Reading a minibinder's interface with a plasmid stabilization protein

The binder covers a mostly helical face of its target, a plasmid stabilization system protein from Pseudomonadota. Nonpolar side chains lie among charged ones on this face, which extends to a strand near the target's N-terminus. The binder, 75 residues long, meets it mainly with helices 1 and 4. All structures and binding outcomes here come from computation, and none has been measured.

Target sequence: MAKIGFSPKSRQDLLDIGDYIAKDNRANARRFVAKLMEQCQRIGNAPMGYVSRDDLAQGLRMAALERYVIFFRVIDNTVRIERVLHGARNLPAILERDGEDSAD

Starting binder: DLEDAVDEALDYAFEGDRRRFARAVQRLARLYVEAGGGDPYVAELVQEVIDDPDSVDDETLWNVLAAAAAYLRNQ

This is the structural model for those sequences.
Amino acid sequence: MAKIGFSPKSRQDLLDIGDYIAKDNRANARRFVAKLMEQCQRIGNAPMGYVSRDDLAQGLRMAALERYVIFFRVIDNTVRIERVLHGARNLPAILERDGEDSAD
Amino acid sequence: DLEDAVDEALDYAFEGDRRRFARAVQRLARLYVEAGGGDPYVAELVQEVIDDPDSVDDETLWNVLAAAAAYLRNQ
């Protein structure tokens, strides 16, 4: 089992998802964001069992929950959650900008 | 209860109220331990939040929140 960490962008992604759902149902927003966080914890059980997306960024892996995709990296037995994004978005473009912003 | 504490912490996070968020996560951390939560991967972080929520970073607060949320779904 690996430690889980949430990047600043992934934390903002979760808040944005919550805000979007809360327009219709605030209780449902809380439940779904909690469900996403639980899925992030489950990644820590077997992170190497999730699909590699090196085509999008070096070392990137992904997991899905409903219409959302959780992107993460494994660093020294730690899972760093990089982004949580709706699958209909232009994911390559978003992740390309992340690489430029992070610099390292 | 623990479910209410998770909900409260999420509400403050959505509002962007960092100070109230940290204190809600502290309350959550205490309830997590009281309910029998004992995930060793977060035990040190839980104690740090209990001891001084205002001094811990956002990543620690979110890790504790996520551990509590996962614990609830395992009930």
């Amino acid at each position: 089992m690996a430690k889980i960490g949430f990047s600043p962008k992934s934390r903002q992604d979760l808040l944005d998802i919550g805000d979007y759902i809360a327009k219709d149902n605030r209780a449902n927003a809380r439940r779904f964001v909690a469900k996403l966080m639980e899925q992030c914890q489950r990644i820590g059980n077997a992170p190497m069992g999730y699909v590699s997306r090196d085509d999008l960024a070096q070392g990137l892996r992904m997991a899905a929950l409903e219409r959302y995709v959780i992107f993460f990296r494994v660093i020294d037995n730690t899972v760093r959650i990089e982004r949580v994004l709706h699958g209909a978005r232009n994911l390559p473009a978003i992740l390309e900008r992340d690489g430029e912003d992070s610099a390292d | 209860d623990l479910e209410d504490a998770v909900d409260e912490a999420l509400d403050y996070a959505f509002e962007g109220d960092r100070r109230r968020f940290a204190r809600a996560v502290q309350r959550l951390a205490r309830l997590y331990v009281e309910a029998g939560g004992g995930d060793p991967y977060v035990a040190e972080l839980v104690q740090e939040v209990i001891d001084d929520p205002d001094s811990v970073d956002d990543e620690t607060l979110w890790n504790v929140l996520a551990a509590a949320a996962a614990y609830l779904r395992n009930q």

Each step changes the template, meaning the best design so far. Changed residues always belong to the binder, and target residues are marked as such.

Q: A13 in helix 1 grazes target L15. What does A13->E do?

A: The variant is predicted to bind far worse, and it cannot be placed on the target with confidence. A charge beside leucine would probably lose water without gaining a partner.

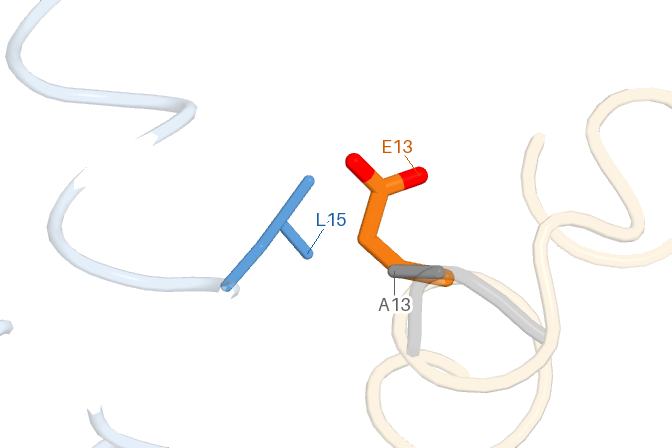
A13->E near target L15, with the old side chain gray, the new one orange and target residues blue. Dashes in these pictures mark polar contacts in a single prediction; the description keeps to bonds found in a majority of the models.

Q: In helix 1, D11 forms salt bridges with target R26 and R30, and F14 rests on target L15, G18, R30 and V33. L65 in helix 4 meets target M37. What follows from D11->N, F14->L and L65->N?

A: They come out far behind in the prediction, with no reliable binding arrangement. Losing a charge, an aromatic ring or a nonpolar contact could each hurt, and this step cannot separate them.

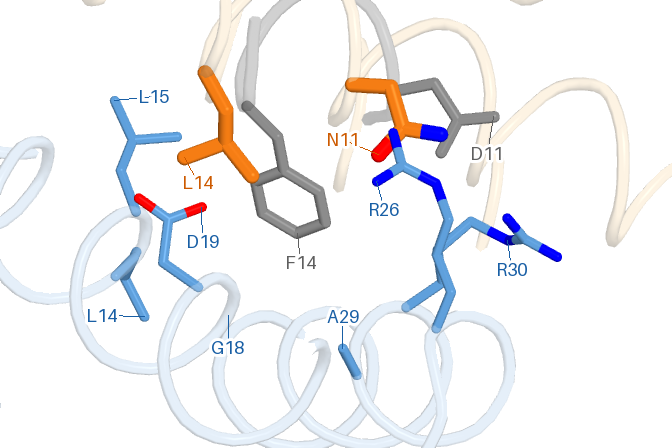
F14->L and D11->N, overlaid on the template's pose, with target L15, G18, R26 and R30.

Q: D7 in helix 1 pairs with target R30, A13 brushes target L15, and A66 in helix 4 sits against target F6, M37 and Q41. How do D7->H, A13->W and A66->N fare?

A: Predicted binding is far worse, and the binder's position becomes uncertain. The lost acid may matter, as may crowding where two alanines give way to larger residues.

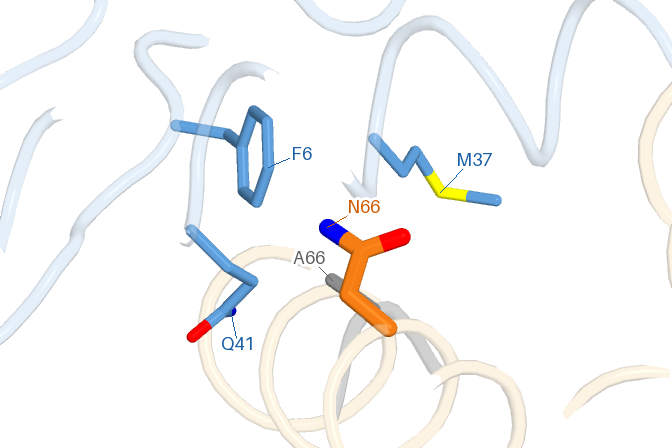
A66->N, overlaid on the template's pose, with target F6, M37 and Q41.

Q: Y41, in a binder loop, lies against target M1 and K3, while L65 touches target M37. What about Y41->D with L65->I?

A: This pair is predicted to bind worse. D41 keeps only target M1, I65 still reaches target M37, and binder W62 gains target F6. Either the reduced loop contact or isoleucine's branching close to the helix backbone could be responsible.

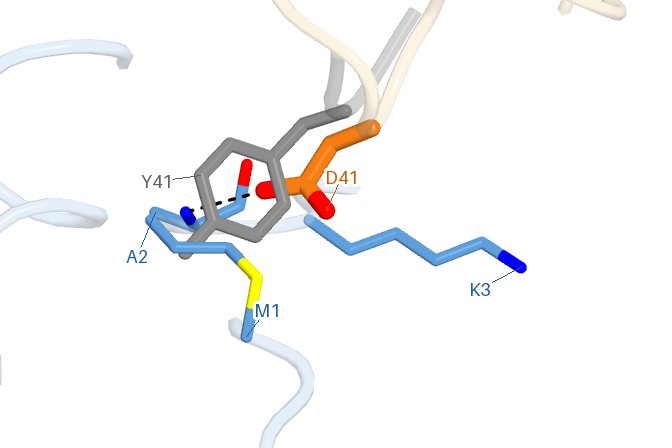
Y41->D beside target M1, A2 and K3.

Q: E15 in helix 1 only just reaches target R26, and L45 in helix 3 has no lasting target contact. What happens with E15->D and L45->E?

A: The design comes out far ahead in the prediction and becomes the template. D15 forms a salt bridge with target R26, E45 forms one with target K3, and binder D11 adds a backbone hydrogen bond to target R26. Binder F14, N63 and A66 lose their respective holds on target L15, I4 and Q41. The new charge pairs seem to outweigh those losses, though neither change can be credited alone.

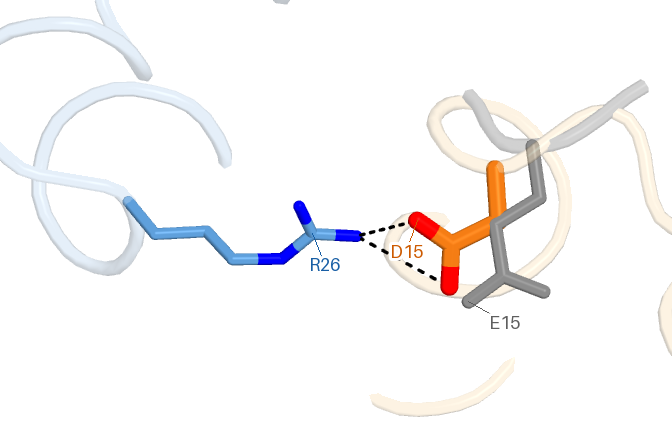
E15->D beside target R26.

Q: In helix 4, N63 now skims the target strand from K3 to F6, and R73 forms a salt bridge with target E38. Where do N63->E and R73->T lead?

A: The variant falls far behind in the prediction. Yet E63 pairs with target K3 and touches target G5, T73 hydrogen-bonds to target E38, and binder F14 and A66 regain their lost packing. These contacts do not explain the drop.

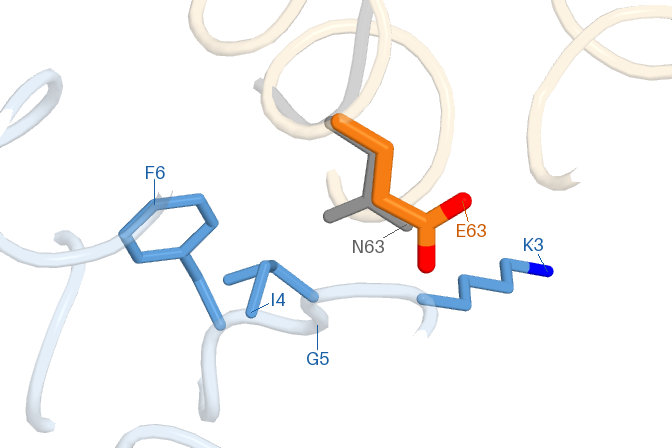
N63->E beside target K3, I4, G5 and F6.

Q: Y41 leans on target M1 and K3 and hydrogen-bonds to the backbone of that methionine. What does Y41->N do?

A: It is predicted to bind better, and N41 joins the template. Asparagine keeps the hydrogen bond and the contact with target K3 while giving up packing against target M1. The ring is apparently dispensable, although the contacts do not show where the gain comes from.

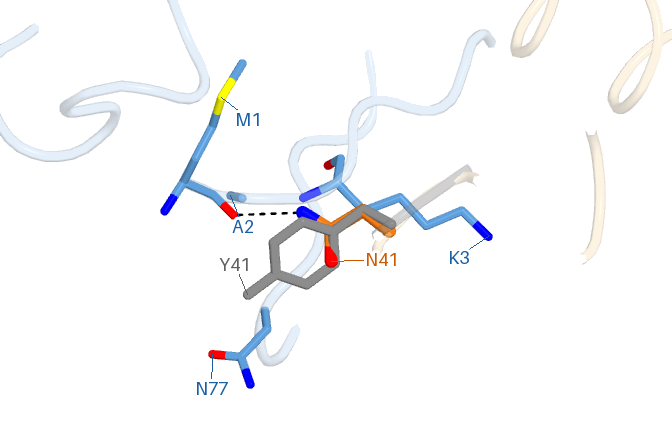
Y41->N with target M1, A2, K3 and N77.

Q: D7 pairs with target R30, F14 covers target G18, A29, R30 and V33, and N74 in helix 4 lightly touches target E38. How do D7->T, F14->Y and N74->D turn out?

A: Together they are predicted to bind far worse. T7 touches target R30 without a salt bridge, Y14 packs only against target L15 and G18, and D74 puts a negative charge near target E38. Binder D11 also loses its backbone hydrogen bond. Lost attraction, shifted packing and repulsion may all contribute.

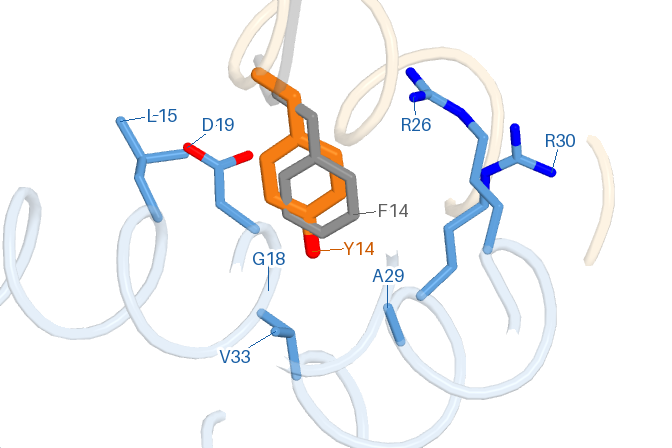
F14->Y among target L15, G18, A29, R30 and V33.

Q: D57 sits in a loop with no persistent target contact. What comes of D57->S?

A: Predicted binding is about the same, and the template stays. S57 is also out of steady contact, which probably explains the indifference.

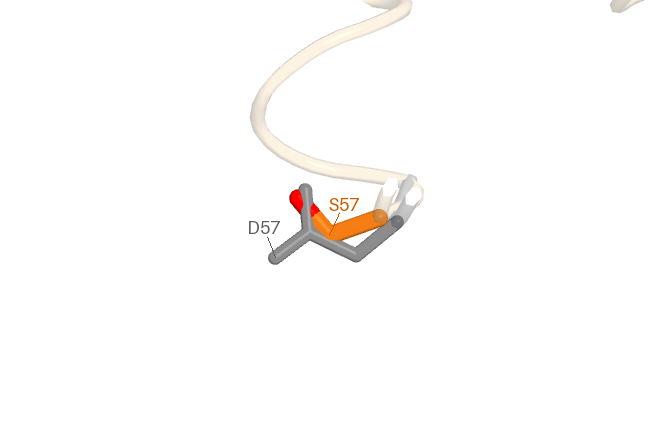
D57->S, with no target residue close enough to draw.

Q: N41 contacts target M1 and K3, E59 in helix 4 grazes target F6 and R11, and R73 pairs with target E38. What happens with N41->V, E59->L and R73->K?

A: The prediction puts them far behind and yields no dependable complex. Valine cannot make a side-chain hydrogen bond, and leucine removes an acid near target R11, but the cause remains unresolved.

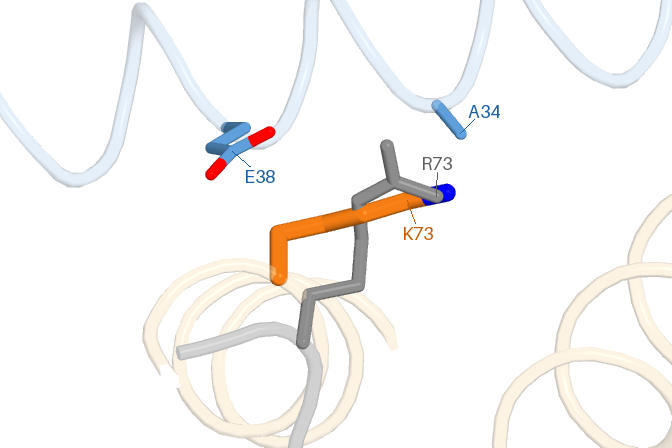
R73->K, overlaid on the template's pose, with target A34 and E38.

Q: A13 brushes target L15. In helix 4, A67 brushes target Q41 and A69 has no steady partner. What do A13->L, A67->V and A69->V do?

A: The design is predicted to bind better, and all three enter the template. L13 packs against target L15 and V69 against target A34 and M37, while V67 remains marginal. Binder W62 gains target F6 and binder R73 gains target A34, though binder L10 loses target M37. The larger nonpolar side chains plausibly fill gaps left by alanine.

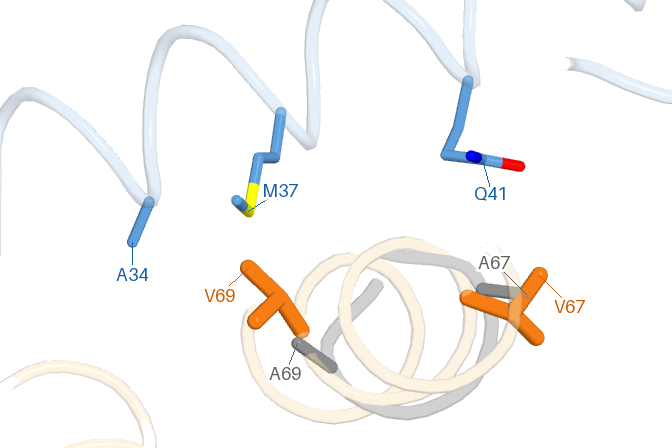
A69->V and A67->V with target A34, M37 and Q41.

Q: In helix 4, E59 just reaches target R11, W62 spans target F6, R11, L14, L15 and M37, and L65 meets target M37. How do E59->R, W62->A and L65->F fare?

A: They come out far behind in the prediction, with no trustworthy placement. Removing the broad tryptophan ring is a likely cause, but repulsion from target R11 or crowding by F65 could share the blame.

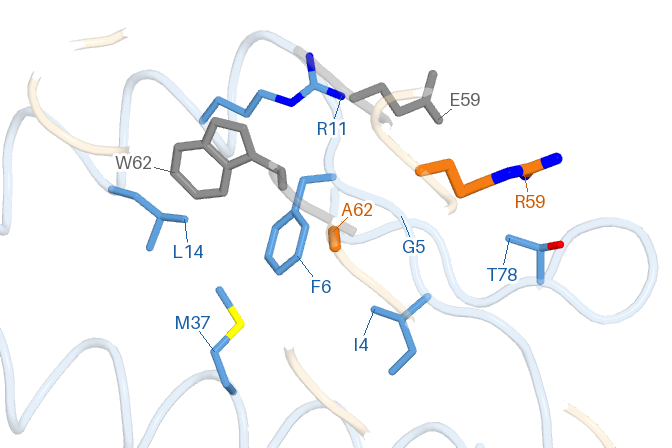
W62->A and E59->R with target F6, R11, L14 and M37.

Q: A66 rests against target F6 and M37. What does A66->S do?

A: It comes out about level in the prediction and is not kept. Serine preserves both contacts and hydrogen-bonds to target Q41, which may only repay the cost of taking its hydroxyl out of water.

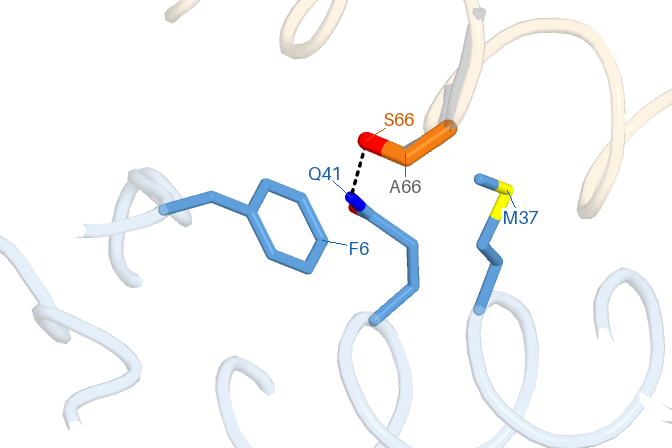
A66->S with target F6, M37 and Q41.

Q: A66 touches target F6 and M37, while R73 lies along target A34, K35 and E38, forming a salt bridge with the glutamate. What if A66->S comes with R73->A?

A: Predicted binding hardly moves, so the template stands. S66 again bonds to target Q41, and A73 merely touches target E38. Since serine alone is neutral, that salt bridge appears to add little.

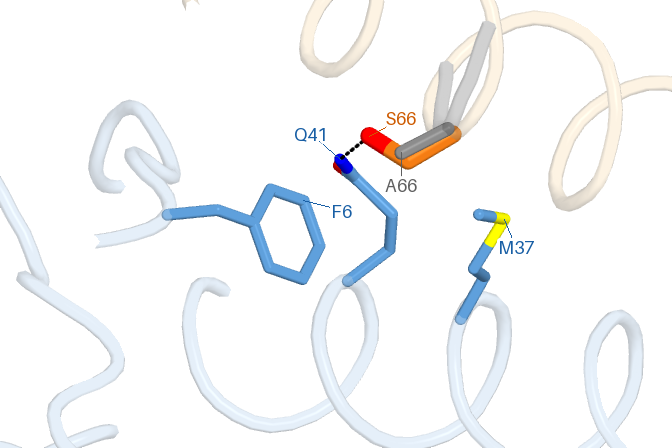
A66->S in the paired variant, with target F6, M37 and Q41.

Q: E48 in helix 3 has no regular target partner. What follows from E48->A?

A: The prediction is essentially unchanged, and E48 stays. Alanine makes no steady contact either, suggesting that this position lies outside the interface.

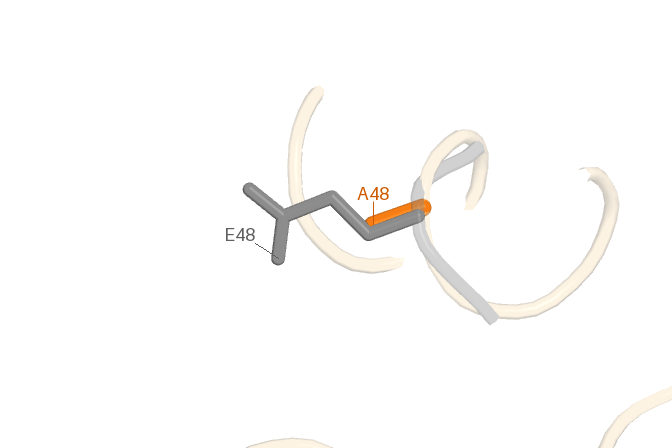
E48->A, with no target residue near enough to show.

Q: L2 in helix 1 makes no lasting target contact, while N41 bonds to the backbone of target M1 and touches target K3. What about L2->I with N41->D?

A: The pair is predicted to bind about as well as the template and is not adopted. I2 gains no contact, and D41 keeps target K3 but loses the hydrogen bond. Aspartate seems tolerable here, which casts suspicion on L65->I in the earlier pairing, although the template has since changed.

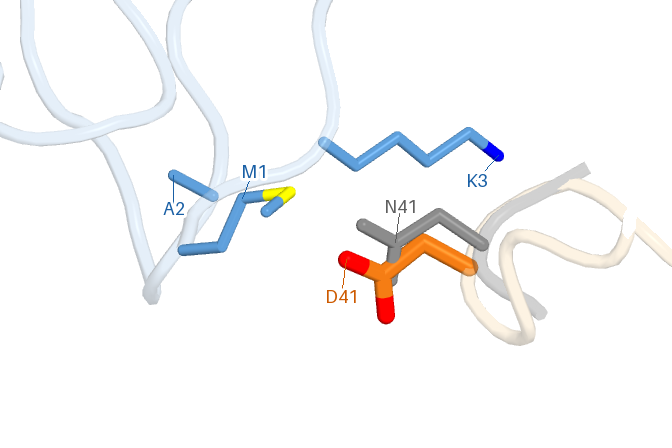
N41->D beside target M1, A2 and K3.

Q: R73 lies against target A34 and K35 and pairs with target E38. How does R73->Y turn out?

A: It roughly ties in the prediction, and R73 remains. Tyrosine packs against target A34 and E38 and hydrogen-bonds to the backbone of target R31, while binder A66 regains target Q41. With both alanine and tyrosine tolerated, the earlier losses involving position 73 may owe more to the accompanying changes.

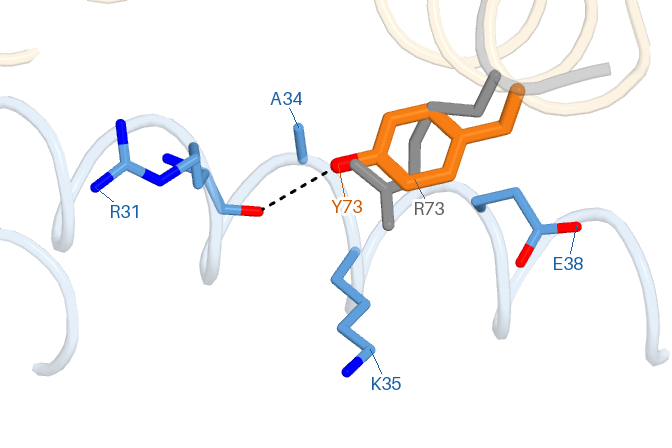
R73->Y with target R31, A34, K35 and E38.

The best design carries A13->L, E15->D, Y41->N, L45->E, A67->V and A69->V. It is predicted to bind far better than the start, with a confidently modelled interface.

Final binder: DLEDAVDEALDYLFDGDRRRFARAVQRLARLYVEAGGGDPNVAEEVQEVIDDPDSVDDETLWNVLAVAVAYLRNQ

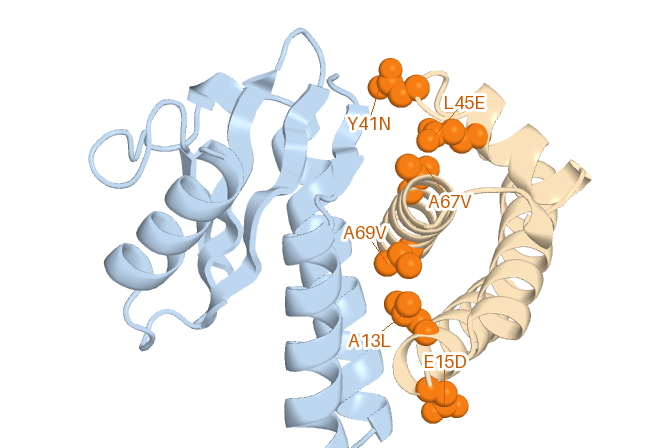
The final complex, with the target pale blue, the binder pale orange and side chains that differ from the start as orange spheres.

Against this target, the predictions favor a nonpolar center flanked by well-placed acids. Binder W62 covers target F6, R11, L14, L15 and M37, and binder F14 covers target G18, A29, R30 and V33, though neither is changed alone in any step. Binder L10, L13, L65 and V69 extend the packing, with a small alanine or serine at position 66. Binder D7, D11 and D15 pair with the target's R26 and R30 patch, and binder E45 pairs with target K3. A compact polar residue suits binder position 41, while position 73 accepts quite different side chains.

The predictions disfavor an acid at binder position 13. They also go against combinations that replace W62, F14 or L65, strip the acids facing target R30, or add acids at binder positions 63 or 74. An extra hydrogen bond or salt bridge does not by itself ensure better predicted binding.